Designing a minibinder against a MarR family regulator

This site asks a binder to handle two kinds of chemistry at once. Leucines and a tyrosine offer a hydrophobic surface, but charged side chains of both signs lie close by, and covering those without supplying partners costs energy. The target is a DNA-binding transcriptional regulator of the MarR family from Actinomycetota, and the binder is a helical protein of 94 residues. All structures here are computer predictions, and each outcome is calculated from the modelled interface rather than measured.

Target sequence: MSDTAITSGPIVLLTRLSRLVHRASTPELLGISLKELAALAYLRDHDPTTQRALTQGLCVDANYCVLLLNELEAAGLAERHRDPADRRRHLVTMTEAGRRALEQAEHAQETIEDEILTGLSPQERATLTQLLRQALDSAVRRPAAQEHTPR

Starting binder: SSEEEVERLFDRIADTVIELAKDLDEEYQERFAEYLRKMQEVFEDEDEEAFKSEEDVIDFFESAFDFYGEDFEDEDVLEVFERIKEYLEELRSQ

Predicted structure:
């Protein structure tokens, strides 16, 4: 292979890949935006969840999350419900329309991944997925152990 | 009152956003105006006591336009988003 080494670390490389995915992932192709896709995937994996947990899981701020949830509700893809037992809590659930939209978008995303990752073998893609999951699992859990959330 | 100051700042930033977008195609100008109206609805929601200071309003606009900017690829529109970001940074430093 090439002797030229890339001096960029994995964070810069992830940023560049994210831009390529964003450019390729048009709403016409996916049926929803990438940010809606990320939110619906989180909701599938954490149903039901709180609005606070969604904010943290997507690594966004609270204002961003409110705007995203407003769009998902307007499109009929998710619903918010105030928790009767704790009025400060909003529970978020994906609708059946949201589930269908997520499934369609994930099928379309496989084509995008094939195009962007064409230089990687299937085994190399599996290894990449495993390493990214490992990193995310560690990073998401560590802040909770360090910062006590007073109530 | 500080509520009146916060509301006035919201309106001033919104007016500035409209001015920054004035040279875009009319379709984009209408989309920015509609987005600002949706932002105003969030701002006026009585469950949203997060808007206690001018910094809160600036933070809201920053987040909202980071969010909104992800929907665009047009170079002229993206330049307007950069100008909005610069304006908000100037407000913080005042």
């Amino acid at each position: 292979m090439s002797d030229t080494a890339i001096t960029s670390g994995p964070i810069v490389l992830l940023t560049r890949l994210s831009r390529l995915v964003h450019r390729a992932s048009t709403p016409e192709l996916l049926g929803i935006s990438l940010k809606e896709l990320a939110a619906l995937a989180y909701l599938r994996d954490h149903d039901p969840t709180t609005q606070r947990a969604l904010t943290q899981g997507l690594c966004v701020d609270a204002n961003y999350c409110v705007l995203l949830l407003n769009e998902l509700e307007a499109a009929g893809l998710a619903e918010r419900h105030r928790d009767p037992a704790d009025r400060r809590r909003h529970l978020v659930t994906m609708t059946e329309a949201g589930r269908r939209a997520l499934e369609q978008a994930e099928h379309a995303q496989e084509t995008i991944e094939d195009e962007i990752l064409t230089g990687l073998s299937p085994q190399e893609r599996a290894t990449l997925t495993q390493l990214l999951r490992q990193a995310l699992d560690s990073a998401v859990r560590r802040p909770a152990a360090q910062e006590h959330t007073p109530r | 009152s500080s509520e009146e100051e916060v509301e006035r700042l919201f309106d001033r930033i919104a007016d500035t956003v409209i001015e920054l977008a004035k040279d875009l195609d009319e379709e984009y100008q209408e989309r920015f105006a509609e987005y600002l109206r949706k932002m105003q609805e969030v701002f006026e929601d009585e469950d949203e006591e997060a808007f206690k200071s001018e910094e809160d309003v600036i933070d809201f606009f920053e987040s909202a336009f980071d969010f909104y900017g992800e929907d665009f690829e047009d170079e002229d529109v993206l330049e307007v988003f950069e100008r909005i970001k610069e304006y908000l940074e100037e407000l913080r430093s005042q």

The binder initially presents its third helix to the target. Its Phe60 rests against target Asn63, and its Ser63 hydrogen bonds to target Asp61. Binder Phe67 lies among target Lys35, Tyr64, Leu67, Leu68 and Glu71, and its backbone hydrogen bonds to that lysine. Binder Glu70 hydrogen bonds to target Tyr64, while binder Asp71 forms a salt bridge with target Lys35 but sits near the like charge of target Glu71. Each step makes substitutions in the working design, the best so far, and is judged against it.

Step 1. E79A is predicted to be harmless, with no real gain either. This position in the binder's fourth helix has no lasting contact with the target as glutamate or as alanine, so the lost charge has no partner there to miss it. The starting sequence remains the working design.

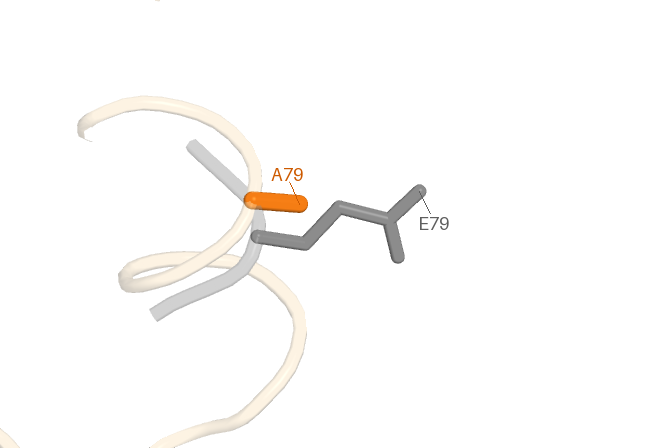
Close-up of E79A, with no target residue near enough to draw; in the close-ups, old side chains are gray, new ones orange and target residues blue. These views use one predicted model apiece and draw its polar contacts as dashes; a bond that most other predictions lack is treated as absent in the text.

Step 2. V42A with F67A is predicted to impair binding severely, and the binder can no longer be placed reliably. Val42, in its second helix, only grazes target Val66, Leu67 and Asn70, whereas Phe67 covers much of the hydrophobic patch. Loss of the ring is the likelier cause, though this pair cannot separate the two, and neither is kept.

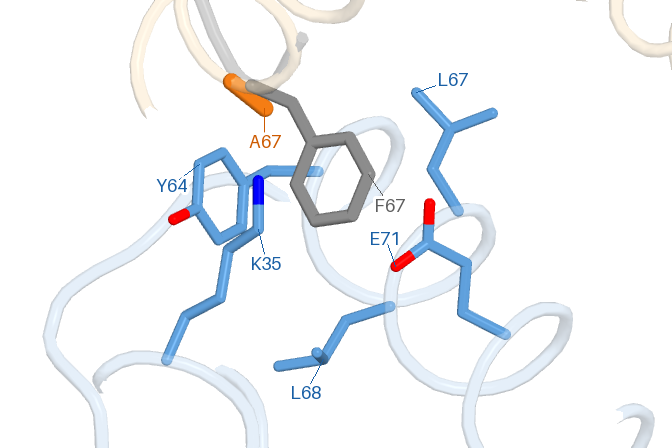
F67A overlaid on the earlier design's pose, with target Lys35, Tyr64, Leu67, Leu68 and Glu71.

Step 3. D47Y and S63Y together give a far poorer predicted binder, with no trustworthy pose. The binder's loop residue Asp47 has no regular target contact, but Ser63 supplies the hydrogen bond to target Asp61. Tyrosine carries its hydroxyl much farther out and may crowd that spot, although either substitution could contribute. Both are dropped.

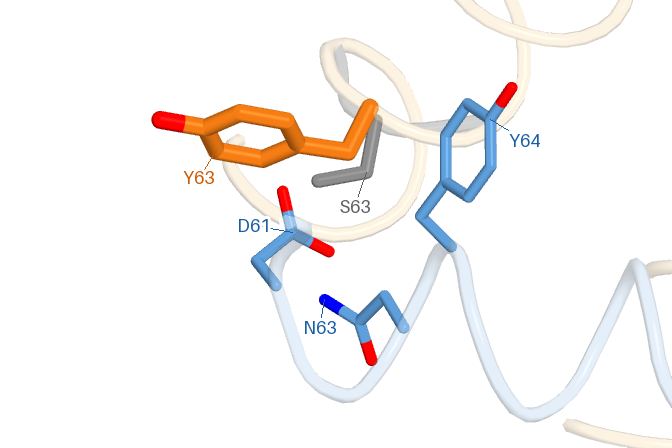
S63Y overlaid on the earlier design's pose, with target Asp61, Asn63 and Tyr64.

Step 4. With S63K alone, predicted affinity is much lower and the binding mode is uncertain. On charge alone, lysine looks a natural partner for target Asp61. The result suggests that reach and shape matter more here, with a short hydroxyl fitting where a long, flexible chain does not. Serine stays.

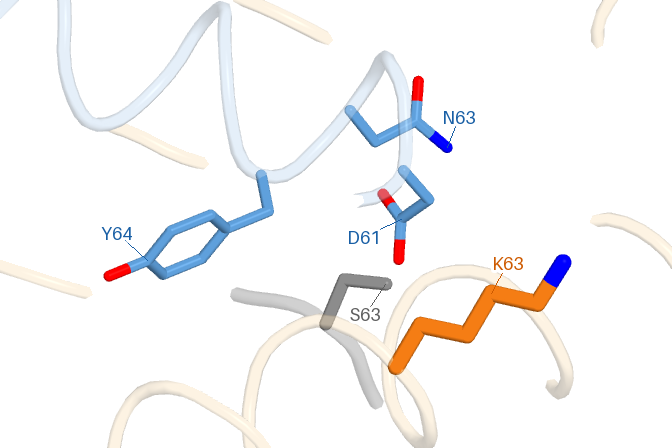
S63K beside target Asp61, Asn63 and Tyr64.

Step 5. A64T is predicted to be harmful. Ala64, in the binder's third helix, brushes target Leu67; with threonine that contact disappears and the pose shifts. A branched side chain is bulkier and less comfortable in a helix, which may disturb how this one seats, so the alanine is retained.

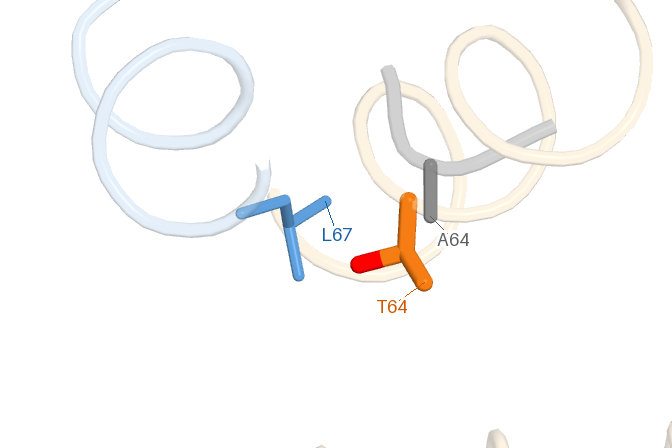
A64T beside target Leu67.

Step 6. Combining V42K and F67W is predicted to impair binding greatly, leaving no dependable model of the complex. Lysine brings a charge toward target Val66 and Leu67, while tryptophan puts a larger ring where phenylalanine fits. Either could be disruptive, and the pair is set aside.

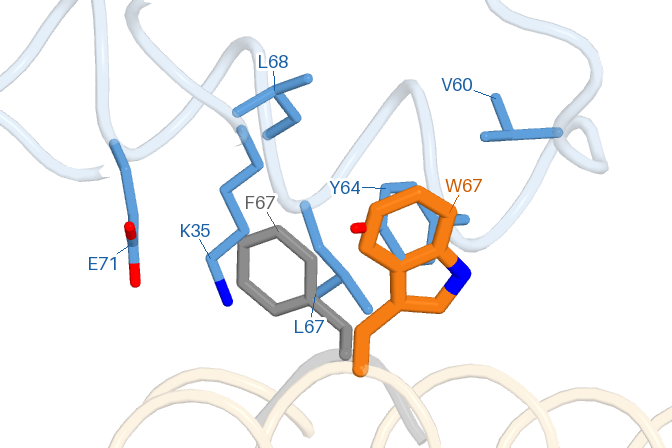
F67W overlaid on the earlier design's pose, with target Lys35, Val60, Tyr64, Leu67, Leu68 and Glu71.

Step 7. F67S makes a poorer predicted binder, and its position on the target is unresolved. A small polar residue cannot replace the ring's contact with target Tyr64, Leu67 and Leu68. Since nothing else changes, the loss belongs to this position and probably reflects lost hydrophobic burial. The working design is still the starting sequence.

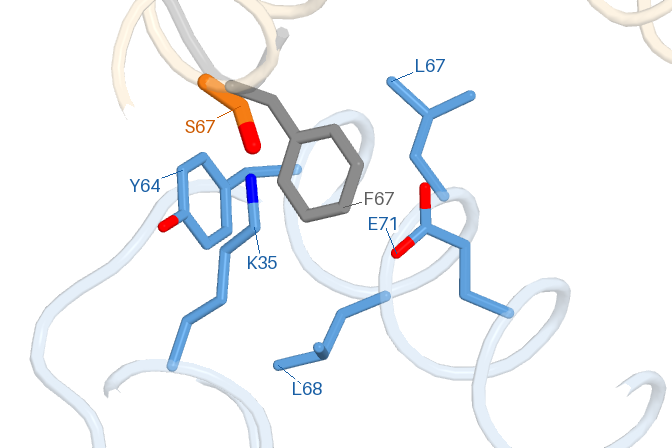
F67S overlaid on the earlier design's pose, with target Lys35, Tyr64, Leu67, Leu68 and Glu71.

Step 8. F43M with E70V is predicted to improve binding, and both enter the working design. Position 43, in the binder's second helix, makes no sustained target contact before or after. Val70 gives up the glutamate's hydrogen bond to target Tyr64 and only skims target His22 and Lys35. Elsewhere, binder Lys38 gains a salt bridge with target Glu71. That new pairing could account for the gain, but neither substitution can be credited separately.

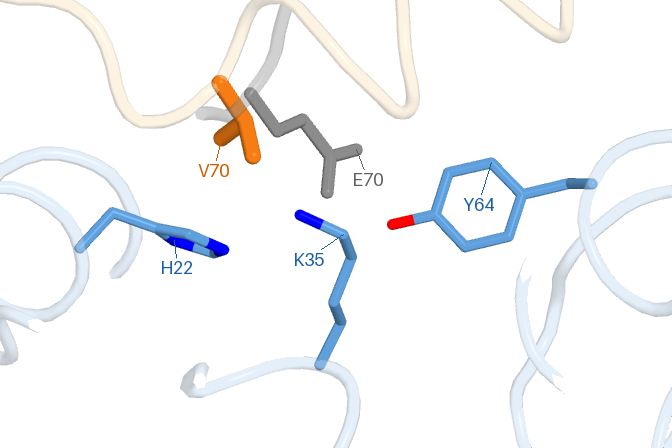
E70V with target His22, Lys35 and Tyr64.

Step 9. D71E with E73K leaves predicted affinity about the same. The longer Glu71 of the binder loses the salt bridge to target Lys35 and keeps only a glancing contact. In the following loop, Glu73 lies against target Arg23, whereas lysine, with the same charge as arginine, does not stay there. The contacts do not explain why these losses cost so little, and the pair is not adopted.

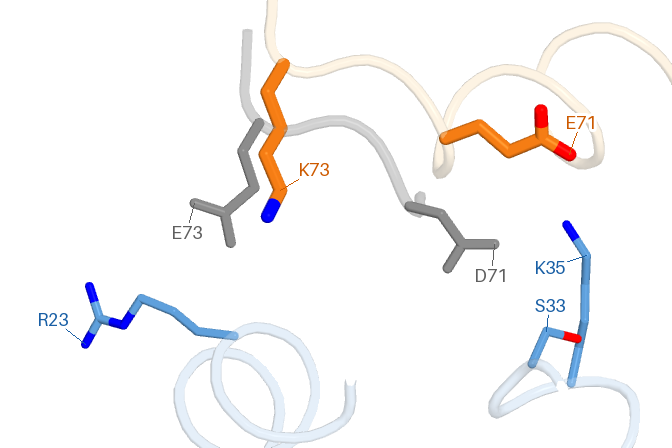
D71E and E73K with target Arg23, Ser33 and Lys35.

Step 10. F67W with D71E is predicted to be harmful. Binder Trp67 contacts target Leu34, Lys35 and Tyr64, abandoning Leu67, Leu68, Glu71 and the backbone hydrogen bond to Lys35. Binder Glu71 again lacks the salt bridge, merely brushing target Pro27 and Ser33 through Lys35. The pose shifts: binder Val42 meets target Leu67 and binder Ala50 and Phe51 reach target Asn63, but the bond from binder Ser63 to target Asp61 is lost. As D71E is tolerated in the previous pair, the oversized ring is the stronger suspect. Neither is carried forward.

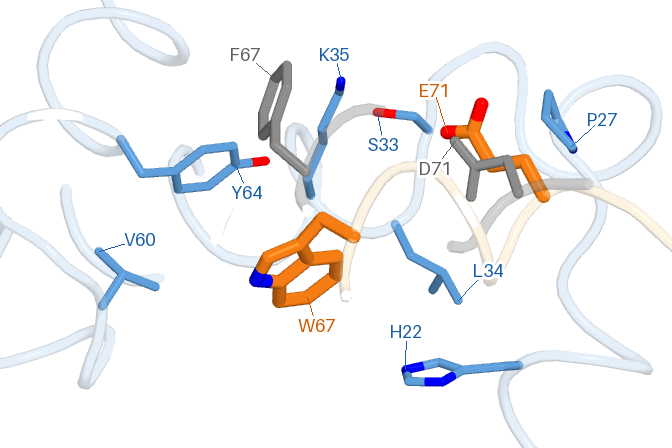
F67W and D71E with target His22, Pro27, Ser33, Leu34, Lys35, Val60 and Tyr64.

Step 11. Predicted affinity is far lower for V42S with S63D, and no convincing pose emerges. In the working design, Val42 sits against target Val66, while Ser63 bonds to target Asp61 and contacts target Asn63. Serine at 42 removes hydrophobic surface, and aspartate at 63 faces another carboxylate. Repulsion is plausible, though the substitutions are not tested apart, and both are discarded.

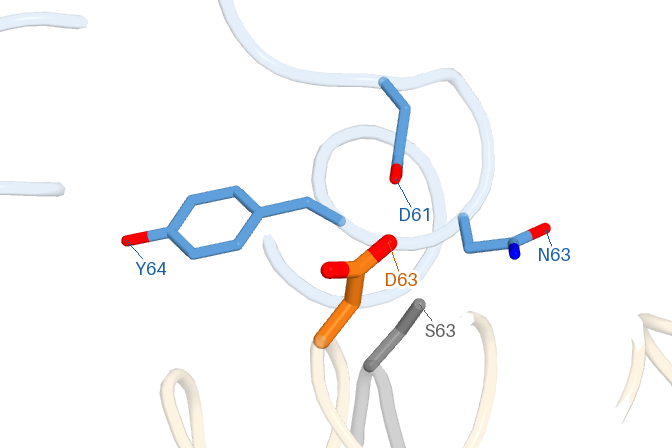
S63D beside target Asp61, Asn63 and Tyr64.

Step 12. L20E with F65M yields a better predicted binder and becomes the working design. Neither position, in the binder's first and third helices respectively, holds a contact with the target before or after, so contacts offer no explanation. A change in the binder's own packing or overall charge is possible, and the credit cannot be divided.

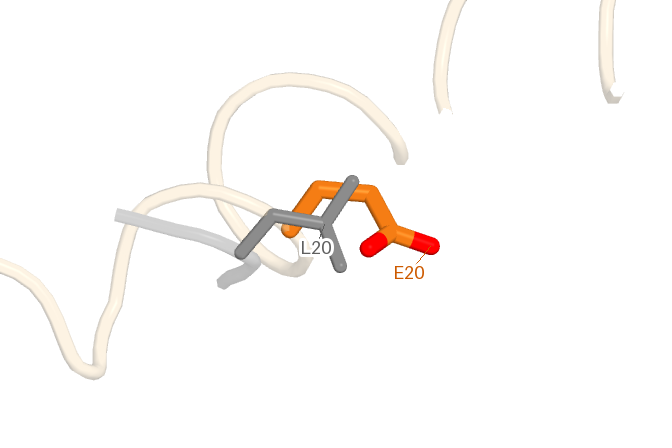
L20E, with no target residue near enough to draw.

Step 13. V70E is predicted to improve binding and is kept, restoring the original residue. Binder Val70 leans on target His22. Glutamate recovers the packing and hydrogen bond with target Tyr64 and adds a backbone hydrogen bond to His22, so a longer polar side chain seems to suit this edge of the site. This hints that the gain in step 8 owes more to F43M than to valine, although the surrounding sequence has since changed.

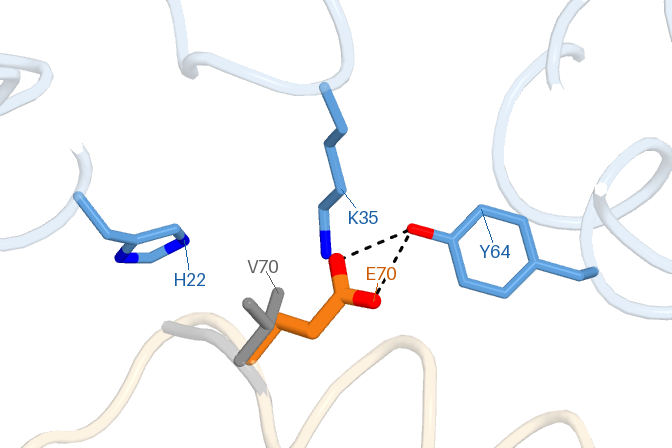
V70E with target His22, Lys35 and Tyr64.

Step 14. V6A with E41R is predicted to be very harmful, and the binder adopts a different pose. These positions, in its first and second helices, have no consistent target contact in either version, so no direct interaction explains the loss. Trimming a hydrophobic residue or reversing a charge might unsettle the binder itself. Both are rejected.

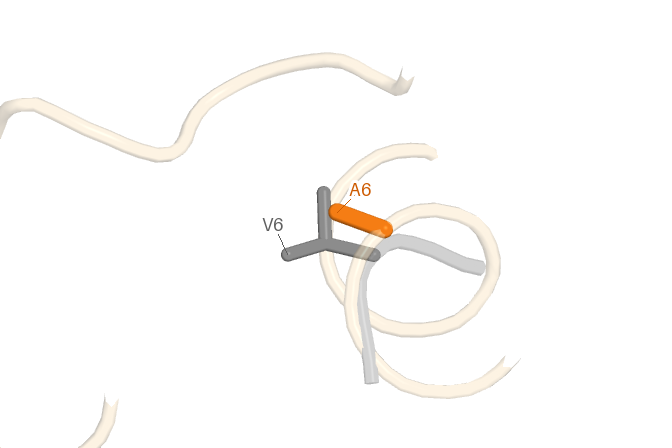
V6A with the old binder overlaid on the new pose and no target residue near enough to draw.

Step 15. V42A on its own is predicted to be harmless. The binder's firm contact with target Val66 gives way to light ones with Val66, Leu67 and Asn70. The valine's extra bulk therefore appears dispensable, which points toward F67A as the main problem in step 2. With nothing gained, valine stays.

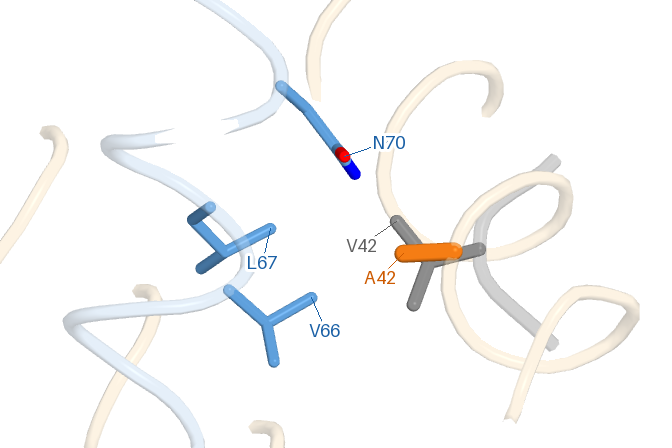
V42A with target Val66, Leu67 and Asn70.

Step 16. E82D lowers predicted affinity and produces a different pose. Neither residue at this position in the binder's fourth helix engages the target steadily, leaving the result unexplained by contacts. Aspartate keeps the charge but is a weaker helix former, which may matter. Glutamate is retained.

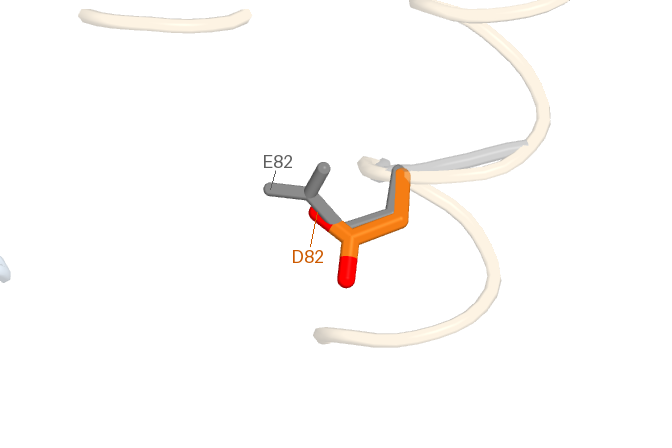
E82D with the old binder overlaid on the new pose and no target residue near enough to draw.

Step 17. D45E is predicted to be neutral for binding. This binder loop position keeps its charge and has no persistent target contact at either length. The working design is unchanged.

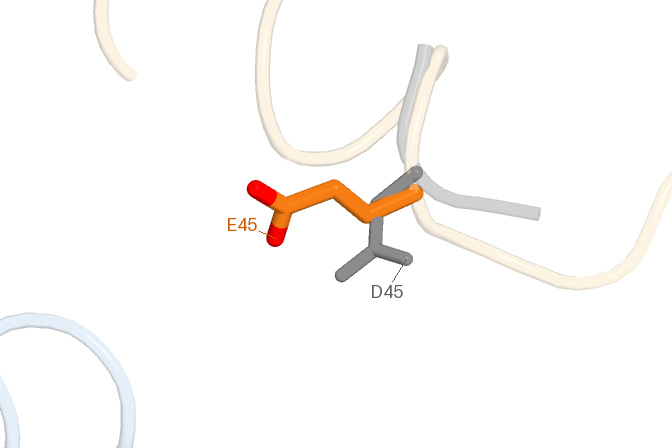
D45E, with no target residue near enough to draw.

Step 18. F67A alone is predicted to impair binding severely, and the binder has no reliable placement. A methyl group cannot span the surface that the ring covers across target Lys35, Tyr64, Leu67, Leu68 and Glu71. Together with the serine result, this marks binder Phe67 as the likely anchor, and it stays.

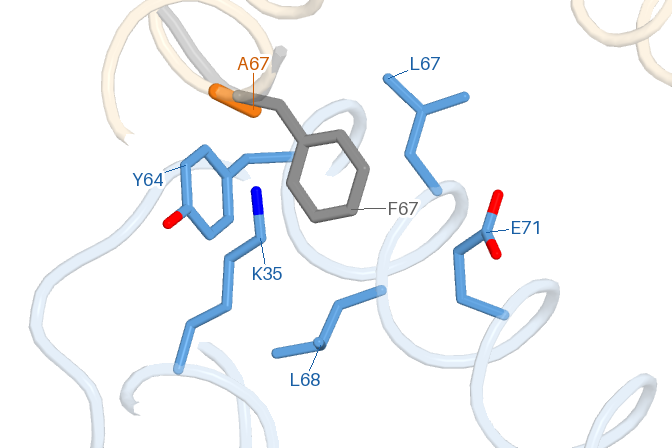
F67A overlaid on the earlier design's pose, with target Lys35, Tyr64, Leu67, Leu68 and Glu71.

The best design overall is the one from step 13: SSEEEVERLFDRIADTVIEEAKDLDEEYQERFAEYLRKMQEVMEDEDEEAFKSEEDVIDFFESAMDFYGEDFEDEDVLEVFERIKEYLEELRSQ

It is a far better predicted binder than the start, and its interface is modelled with confidence. It differs only by L20E, F43M and F65M, none of which makes steady contact with the target, so their benefit is presumably indirect.

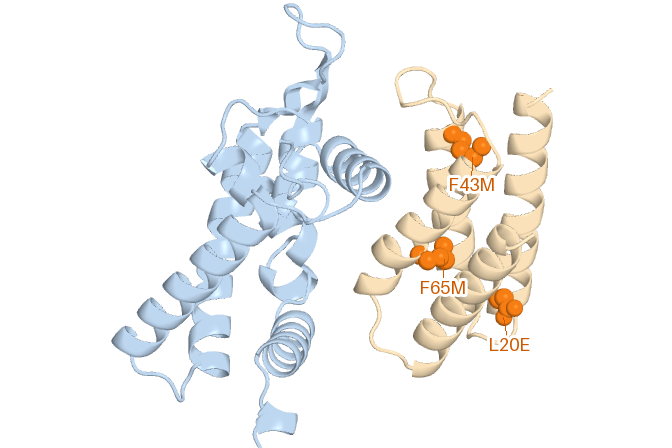
The final complex, with the target pale blue, the binder pale orange and side chains that differ from the start as orange spheres.

For this target, the predictions favor a phenylalanine at binder position 67, set against target Tyr64, Leu67 and Leu68; smaller residues fare poorly, as do both pairs containing tryptophan. They favor serine at 63 facing target Asp61, where every larger or charged replacement tried appears in a much poorer predicted binder. Position 64 prefers alanine to threonine, and position 70 prefers glutamate to valine for reaching target Tyr64. Binder Phe60, never varied, extends the packing over target Asn63 and Leu67, while valine or alanine serves at 42 beside target Val66.

Around that core, the final model pairs binder Lys38 with target Glu71, binder Asp71 with target Lys35 and binder Glu73 with target Arg23, though the last two seem negotiable. The predictions argue against resizing the central ring, crowding target Asp61, or assuming that a position is free to change because it does not touch the target.